User: The target is a NUDIX family hydrolase: MELWDLYNADGIKTGNVIKRGNSIEDGYYHLAVEVWILNSNSQILIQKRSKSKKTLPNMWGMTTGCIVSGEESLEGAIREAKEEIGIDITKDEMKIFRSMTHEDTLWDVYLVKKEYDISKAILQEEEVSDIKWVSTDEIRQLLKEGLFFEYPEIYELLSEIDNNKLNI
The starting antibody Fv, numbered sequentially along each chain, is: VH: EVQLQQSGAELVRAGSSVKMSCKASGYNITDDNMNWVKQRPGQGLEWIGYIDPEDGSTKYNEKFKGKTTLTVDKSSSTAYMQLRSLTSEDSAVYFCARRIYDFNYNFFLYWGQGTTLTVSS VL: DIQMTQTTSSLSASLGDRVTISCRASQDIWHKLNWYQQKPDGTVSLLIYYASNLESGVPSRFSGSGSGTDYSLTISNLEQEDIATYFCQQGRRNPRTFGGGTKLEIK

This is the structural model for those sequences.
Amino acid sequence: MELWDLYNADGIKTGNVIKRGNSIEDGYYHLAVEVWILNSNSQILIQKRSKSKKTLPNMWGMTTGCIVSGEESLEGAIREAKEEIGIDITKDEMKIFRSMTHEDTLWDVYLVKKEYDISKAILQEEEVSDIKWVSTDEIRQLLKEGLFFEYPEIYELLSEIDNNKLNI
Amino acid sequence: EVQLQQSGAELVRAGSSVKMSCKASGYNITDDNMNWVKQRPGQGLEWIGYIDPEDGSTKYNEKFKGKTTLTVDKSSSTAYMQLRSLTSEDSAVYFCARRIYDFNYNFFLYWGQGTTLTVSS
Amino acid sequence: DIQMTQTTSSLSASLGDRVTISCRASQDIWHKLNWYQQKPDGTVSLLIYYASNLESGVPSRFSGSGSGTDYSLTISNLEQEDIATYFCQQGRRNPRTFGGGTKLEIK
């Protein structure tokens, strides 16, 4: 049984807990994370959803996940990256890039500058079938083809990466 | 292969109760909520409620509170719906449906074949 | 409760046609709009979830669109097997609610 803490619009835990997948009432939110991993060549690590996934099989996207009850945002982001693609990221390597609200979800978007040898990656086979390093233009092409998940902020983030506005 | 096999057609008298079943196979019944949907002849679909097979908790459409009881037997992978105090308005086809949840996505992917209930006066 | 309205209850079209079925919600449902097909034998299956995502195994001639309160299902190049009743359903709030259905017939 996976439980989620409920937050208010300001990102403060309310003390209420909900089971994953139950309806969230107006004024309450659950928390999710999105992890953008960049290497020294300004390439972005993306992952492909397994063909066995019930939604969006074979779709490319970022490492994402929901924060479980009793967990903090950063802790959960590290856990999701380790679980899905086997990458070990330290707290010092994680920089919050953006916090935003979309519908009933609060999102924390993390930026990580880190090298990772994808030939040695340990993927969570039920969730992830492939990973690769890609340029921002390759992501734009995948979006055009309908093969990459269209996050609400995606074009703004890609532009910020192109213009080197993330960590000056 | 995921399948939801529902019990056979029922012909019952008004004022009585009926209990119909939905047997799940090809997955662990505790993975997802089991929903129930009513369809009166020639009409649309109406959500009755769901049961969470993991802990037995239920959520009902207010229209069906007091009329309906949802239960589950995890050992037989079977969900049940009991309707009581039957009237002609209860004559319908009743479906069970497995809810799939994946973040923003919440839909009924697998449906049983339906159980036809006819309530006679 | 969120009311779902399909104003067209019955629709007749020829093989090869493009048909569009509309669905309106009484309030914003955040793209949480699903489309179901019910064949004449009574079997129900999912076609589209979250307004525009095609379920695995569903022919590409089916597509969905819309946002806010206004959604549509489009069938291009209509085929005999598409004879069915089509229901929209909102997934934002309980109680889950369905449109009244649109019965598609081939003339």
Every structure and binding effect here is a computed prediction, not a measurement.

In the first round, does heavy N to F at position 104 compromise recognition of the target?

Reply: Yes, predicted recognition is compromised. The asparagine, in CDR-H3, only grazes target E103, while phenylalanine rests against target H102 and F149. The added contact doesn't explain the decline. The starting design remains the parent sequence.

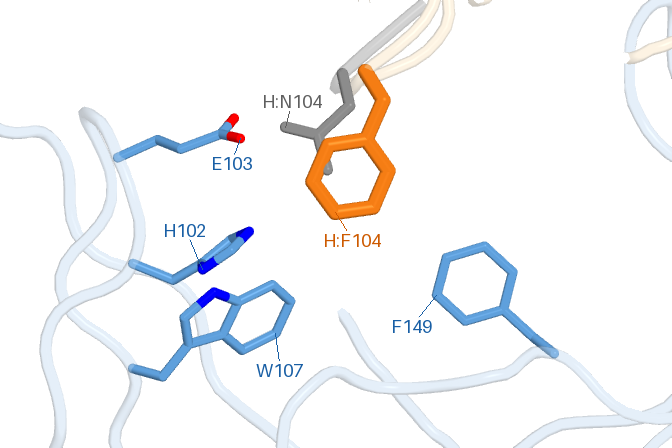
Heavy N to F at position 104 near target H102, E103 and F149, with the old side chain gray, the new orange and the target blue. Each close-up shows one of several predicted models, with close polar atoms joined by dashes; the discussion ignores those that don't recur across predictions.

User: How do heavy S to D at position 57 and light R to K at position 93 change binding?

Reply: They boost predicted binding. In CDR-H2, the serine has no lasting contact, but aspartate forms a salt bridge with target K19. Heavy D55 also pairs with K19, replacing heavy E54. Light K93 keeps the arginine's bridge to target D26. More negative charge around K19 plausibly helps, though neither mutation is tested alone. Both join the parent sequence.

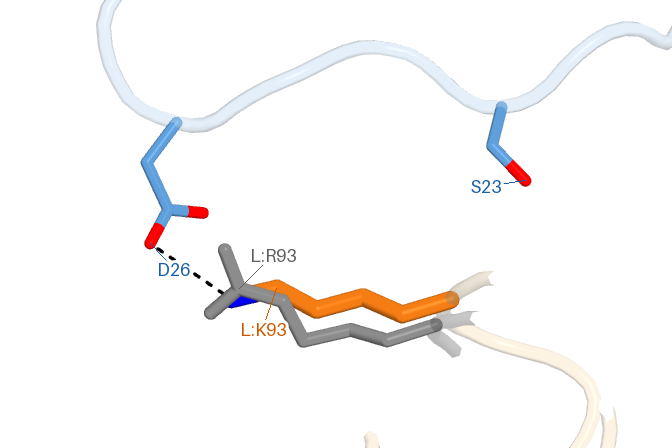
Light R to K at position 93, with target S23 and D26.

User: Does heavy F to M at position 103 bring stronger binding than the parent sequence's?

Reply: Yes, stronger binding is predicted. This CDR-H3 phenylalanine lies against target H30, A32, C66, T105 and W107. Methionine settles instead against target R49, L56 and F149, and neighboring heavy D102 gains a hydrogen bond to the target's T55 backbone. A flexible hydrophobic chain may fit here more comfortably than a rigid ring. The mutation is kept.

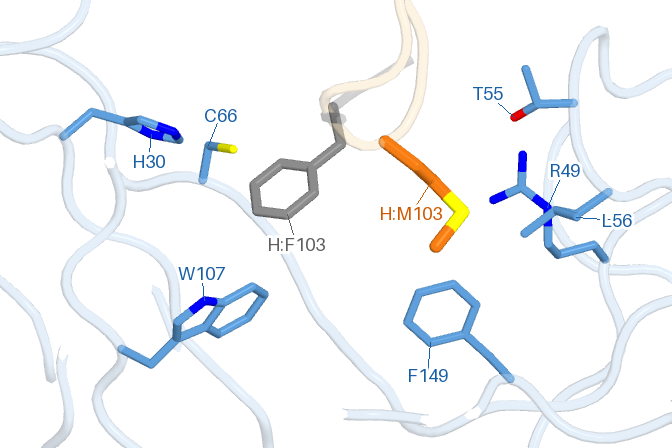
Heavy F to M at position 103, with target H30, R49, L56, C66, W107 and F149.

User: With light Y to D at position 49 and light E to Y at position 55, would the binder hold on more firmly?

Reply: No, less firmly, by prediction. Light Y49, a framework residue, covers target T55 and hydrogen-bonds to the L56 backbone; the short aspartate makes no stable contact. Light position 55 only skims target K54 either way, so losing Y49 is the likelier cause. Neither mutation is kept.

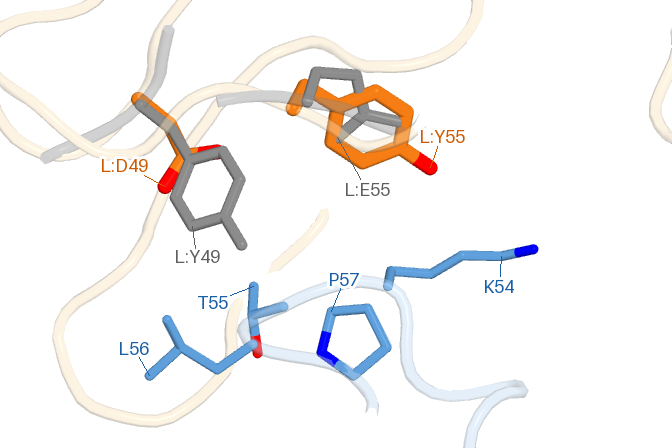
Light Y to D at position 49 and E to Y at position 55, with target K54, T55 and L56.

User: Help me understand how heavy I to V at position 100 and heavy Y to I at position 101 affect recognition.

Reply: Predicted recognition suffers. Valine preserves the contact with target K54. Heavy Y101 spreads across target W4, R20 and G21, whereas isoleucine misses W4, and heavy R99 loses its hydrogen bond to the G21 backbone. The ring's reach may matter. The parent sequence stands.

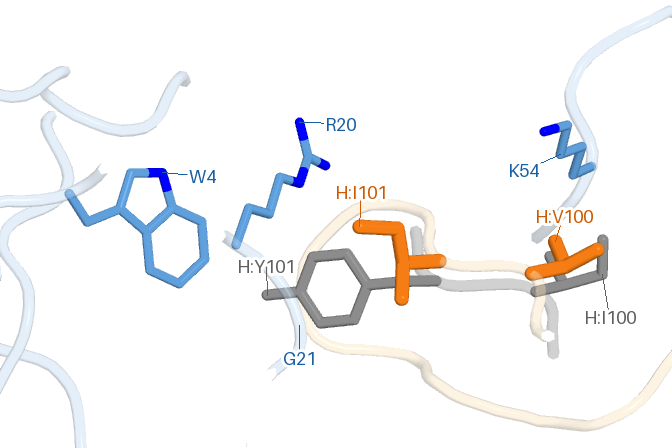
Heavy I to V at position 100 and Y to I at position 101, with target W4, R20, G21 and K54.

User: Is the binder improved by heavy Y to I at position 105 and heavy F to Y at position 107?

Reply: It appears so in the predictions. Heavy I105 keeps the tyrosine's contact with target T55 but gives up L56. Where heavy F107 simply leans on T55, tyrosine hydrogen-bonds to it and to the target's K54 backbone. Heavy D102 loses its hydrogen bonds to T55 but gains a salt bridge with target R20. The new hydroxyl may suit this polar loop, although the credit can't be divided. Both mutations are carried forward.

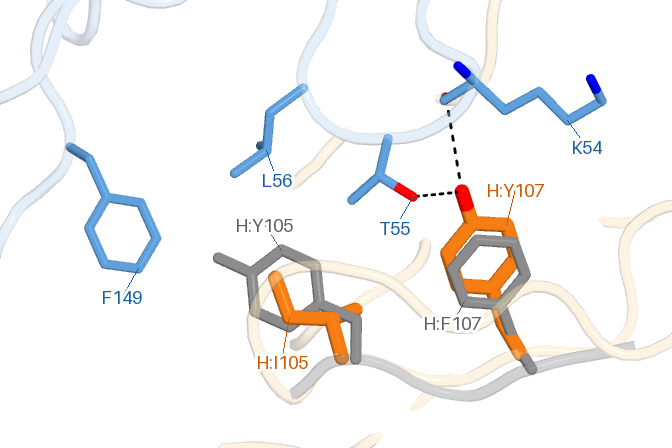
Heavy Y to I at position 105 and F to Y at position 107, with target K54, T55 and L56.

User: Do heavy I to Q at position 105 and light W to N at position 30 compromise recognition?

Reply: Yes, predicted recognition is severely compromised. Glutamine only brushes target T55, where isoleucine sits snugly. In CDR-L1, tryptophan covers target E103 and D104; asparagine hydrogen-bonds to E103 but leaves D104. New polar contacts apparently cannot replace the lost nonpolar surface, and both mutations are dropped.

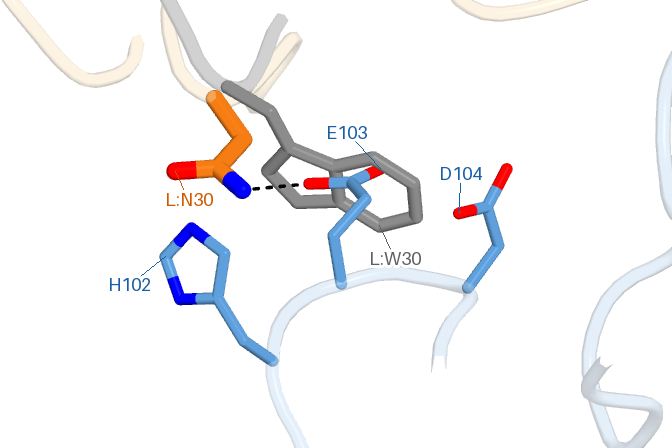
Light W to N at position 30, with target E103 and D104.

User: Briefly, how do heavy I to E at position 100 and heavy L to E at position 109 change binding?

Reply: They leave predicted binding about as is. Both original side chains touch target K54. Heavy E100 still does, while heavy E109 hardly reaches it. Neither forms a salt bridge, so placing acids near a lysine is no guarantee of pairing. The parent sequence stays.

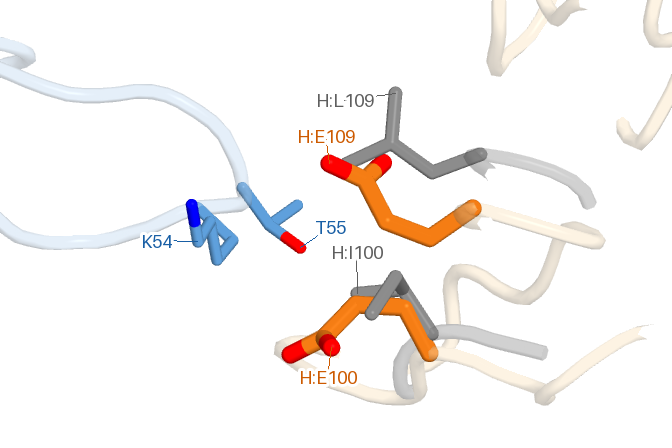
Heavy I to E at position 100 and L to E at position 109, with target K54 and T55.

User: Do heavy N to Q at position 33 and heavy R to Y at position 99 bring stronger binding?

Reply: No; predicted binding roughly matches the parent sequence. In CDR-H1, the longer glutamine turns a glancing contact with target N22 into a hydrogen bond. Tyrosine takes over the arginine's hydrogen bond to the target's G21 backbone, suggesting that this bond needs no positive charge. Neither mutation is adopted.

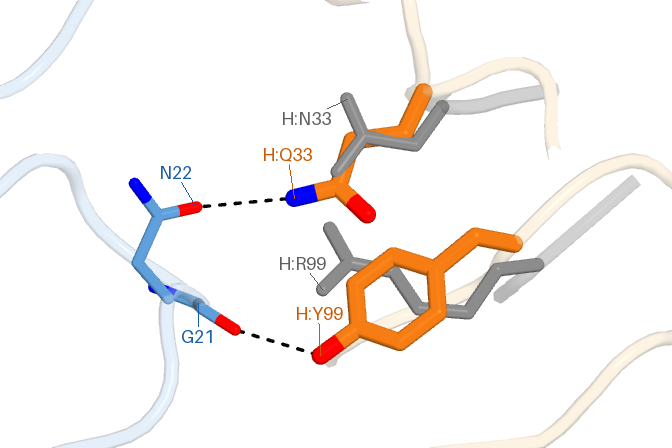
Heavy N to Q at position 33 and R to Y at position 99, with target G21 and N22.

User: Would heavy Y to M at position 101 and heavy L to F at position 109 make the binder hold on more firmly?

Reply: No, it is expected to hold far less firmly. Methionine keeps only target G21, losing W4 and R20. Heavy F109 contacts target K54 as leucine does, although heavy Y110 slips off that lysine. Suspicion again falls on the missing ring at 101. Both are discarded.

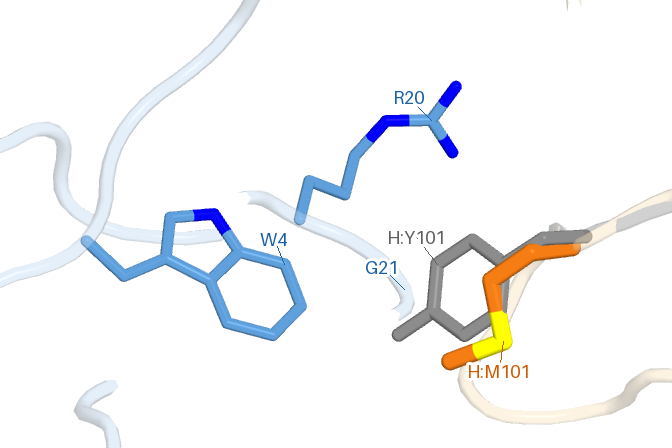
Heavy Y to M at position 101, with target W4, R20 and G21.

User: What is the effect on recognition of heavy R to S at position 98 and light Y to W at position 49?

Reply: Recognition is predicted to suffer. Serine removes a positive charge close to target K54, which should ease repulsion. Tryptophan still lies against target T55 and L56, but loses tyrosine's hydrogen bond to the L56 backbone. That bond may matter, or heavy R98 may support its own loop. The parent sequence is unchanged.

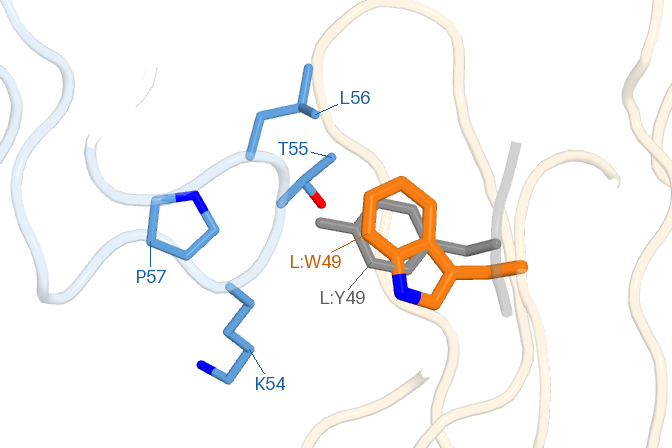
Light Y to W at position 49, with target T55 and L56.

User: Is the binder improved by heavy I to W at position 100 and heavy D to Y at position 102?

Reply: It appears not; predicted binding worsens sharply. Tryptophan keeps target K54 and adds a hydrogen bond to T55. Heavy D102, however, forms salt bridges with target R20, R49 and K53. Tyrosine touches R49 and T55 and hydrogen-bonds to R49, but brings no charge to this basic cluster, which is probably the main cost. Neither is kept.

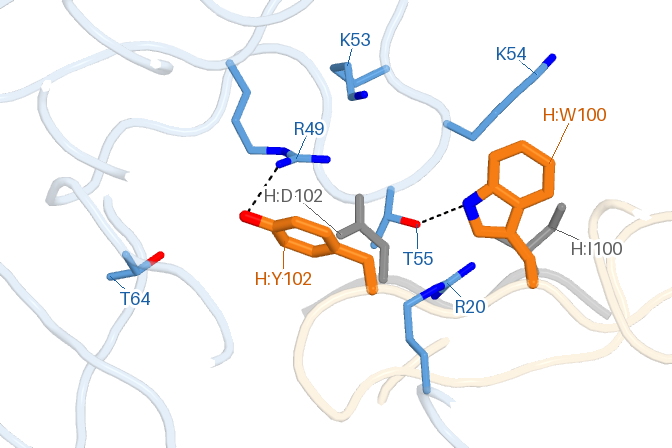
Heavy I to W at position 100 and D to Y at position 102, with target R20, R49, K53, K54 and T55.

User: Do heavy Y to Q at position 101 and light Y to S at position 49 compromise recognition?

Reply: Yes, greatly, according to the predictions. Glutamine retains only target G21, letting go of W4 and R20, while serine loses the hold on target T55 and L56. Heavy M103 also comes away from target R49 and L56. Both smaller residues probably leave useful surface uncovered, so the parent sequence keeps its tyrosines.

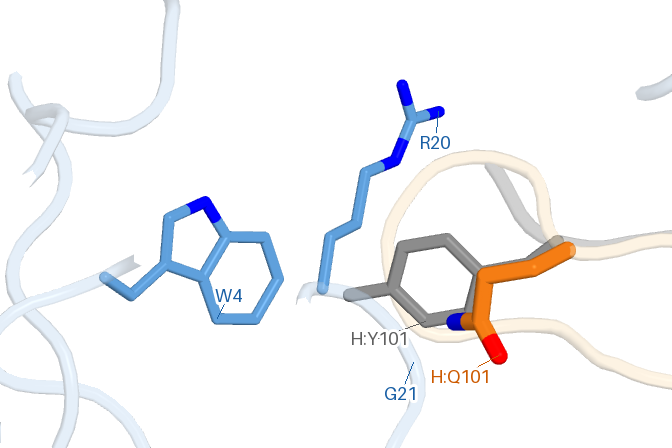
Heavy Y to Q at position 101, with target W4, R20 and G21.

User: How does heavy I to L at position 105 change binding?

Reply: It erodes predicted binding. Leucine scarcely meets target T55, where isoleucine fits closely. Heavy Y107 loses its bond to the target's K54 backbone, and the salt bridges from heavy D102 to target R20 and light K32 to target D104 disappear. These side chains are isomers, so shape probably matters: isoleucine branches nearer the backbone. The mutation is dropped.

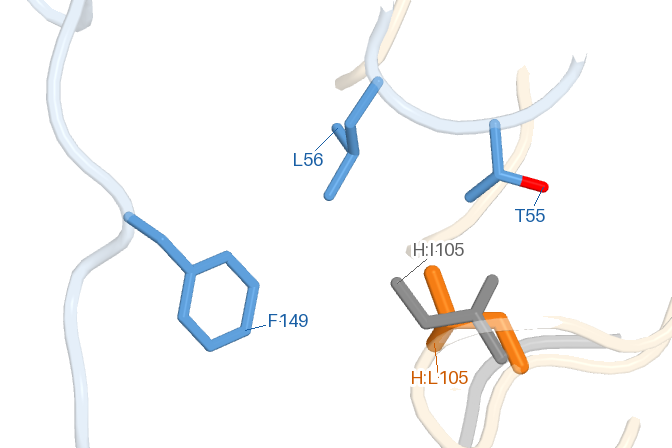
Heavy I to L at position 105, with target T55, L56 and F149.

User: Which design is best overall, and what does this target want?

Reply: The best is the parent sequence from round six, carrying heavy D57, M103, I105 and Y107 and light K93. It is predicted to bind far better than the start, with a confidently modelled interface: VH: EVQLQQSGAELVRAGSSVKMSCKASGYNITDDNMNWVKQRPGQGLEWIGYIDPEDGDTKYNEKFKGKTTLTVDKSSSTAYMQLRSLTSEDSAVYFCARRIYDMNINYFLYWGQGTTLTVSS VL: DIQMTQTTSSLSASLGDRVTISCRASQDIWHKLNWYQQKPDGTVSLLIYYASNLESGVPSRFSGSGSGTDYSLTISNLEQEDIATYFCQQGRKNPRTFGGGTKLEIK

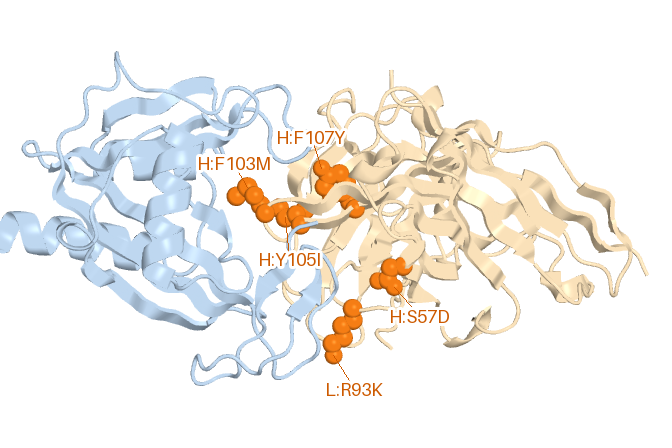
The whole final complex, target pale blue and binder pale orange, with side chains that differ from the start as orange spheres.

The predictions favor complementary charges: heavy D52, D55 and D57 around target K19, heavy D102 among target R20, R49 and K53, and basic light residues 32, 92 and 93 facing target D104 and D26. They favor flexible methionine at heavy 103 against target L56 and F149, and isoleucine at heavy 105 against T55.

They also favor tyrosines at heavy 107 and light 49, which bond to the backbone of the target's K54 to L56 loop, and broad rings at heavy 101, over target W4 and R20, and light 30, over E103 and D104. Evidence for these rings and for D102 comes from paired mutations. Heavy 33, 99, 100 and 109 seem more tolerant.

The predictions argue against replacing those rings, removing the charge at heavy 102, or putting phenylalanine at heavy 104 or leucine or glutamine at heavy 105.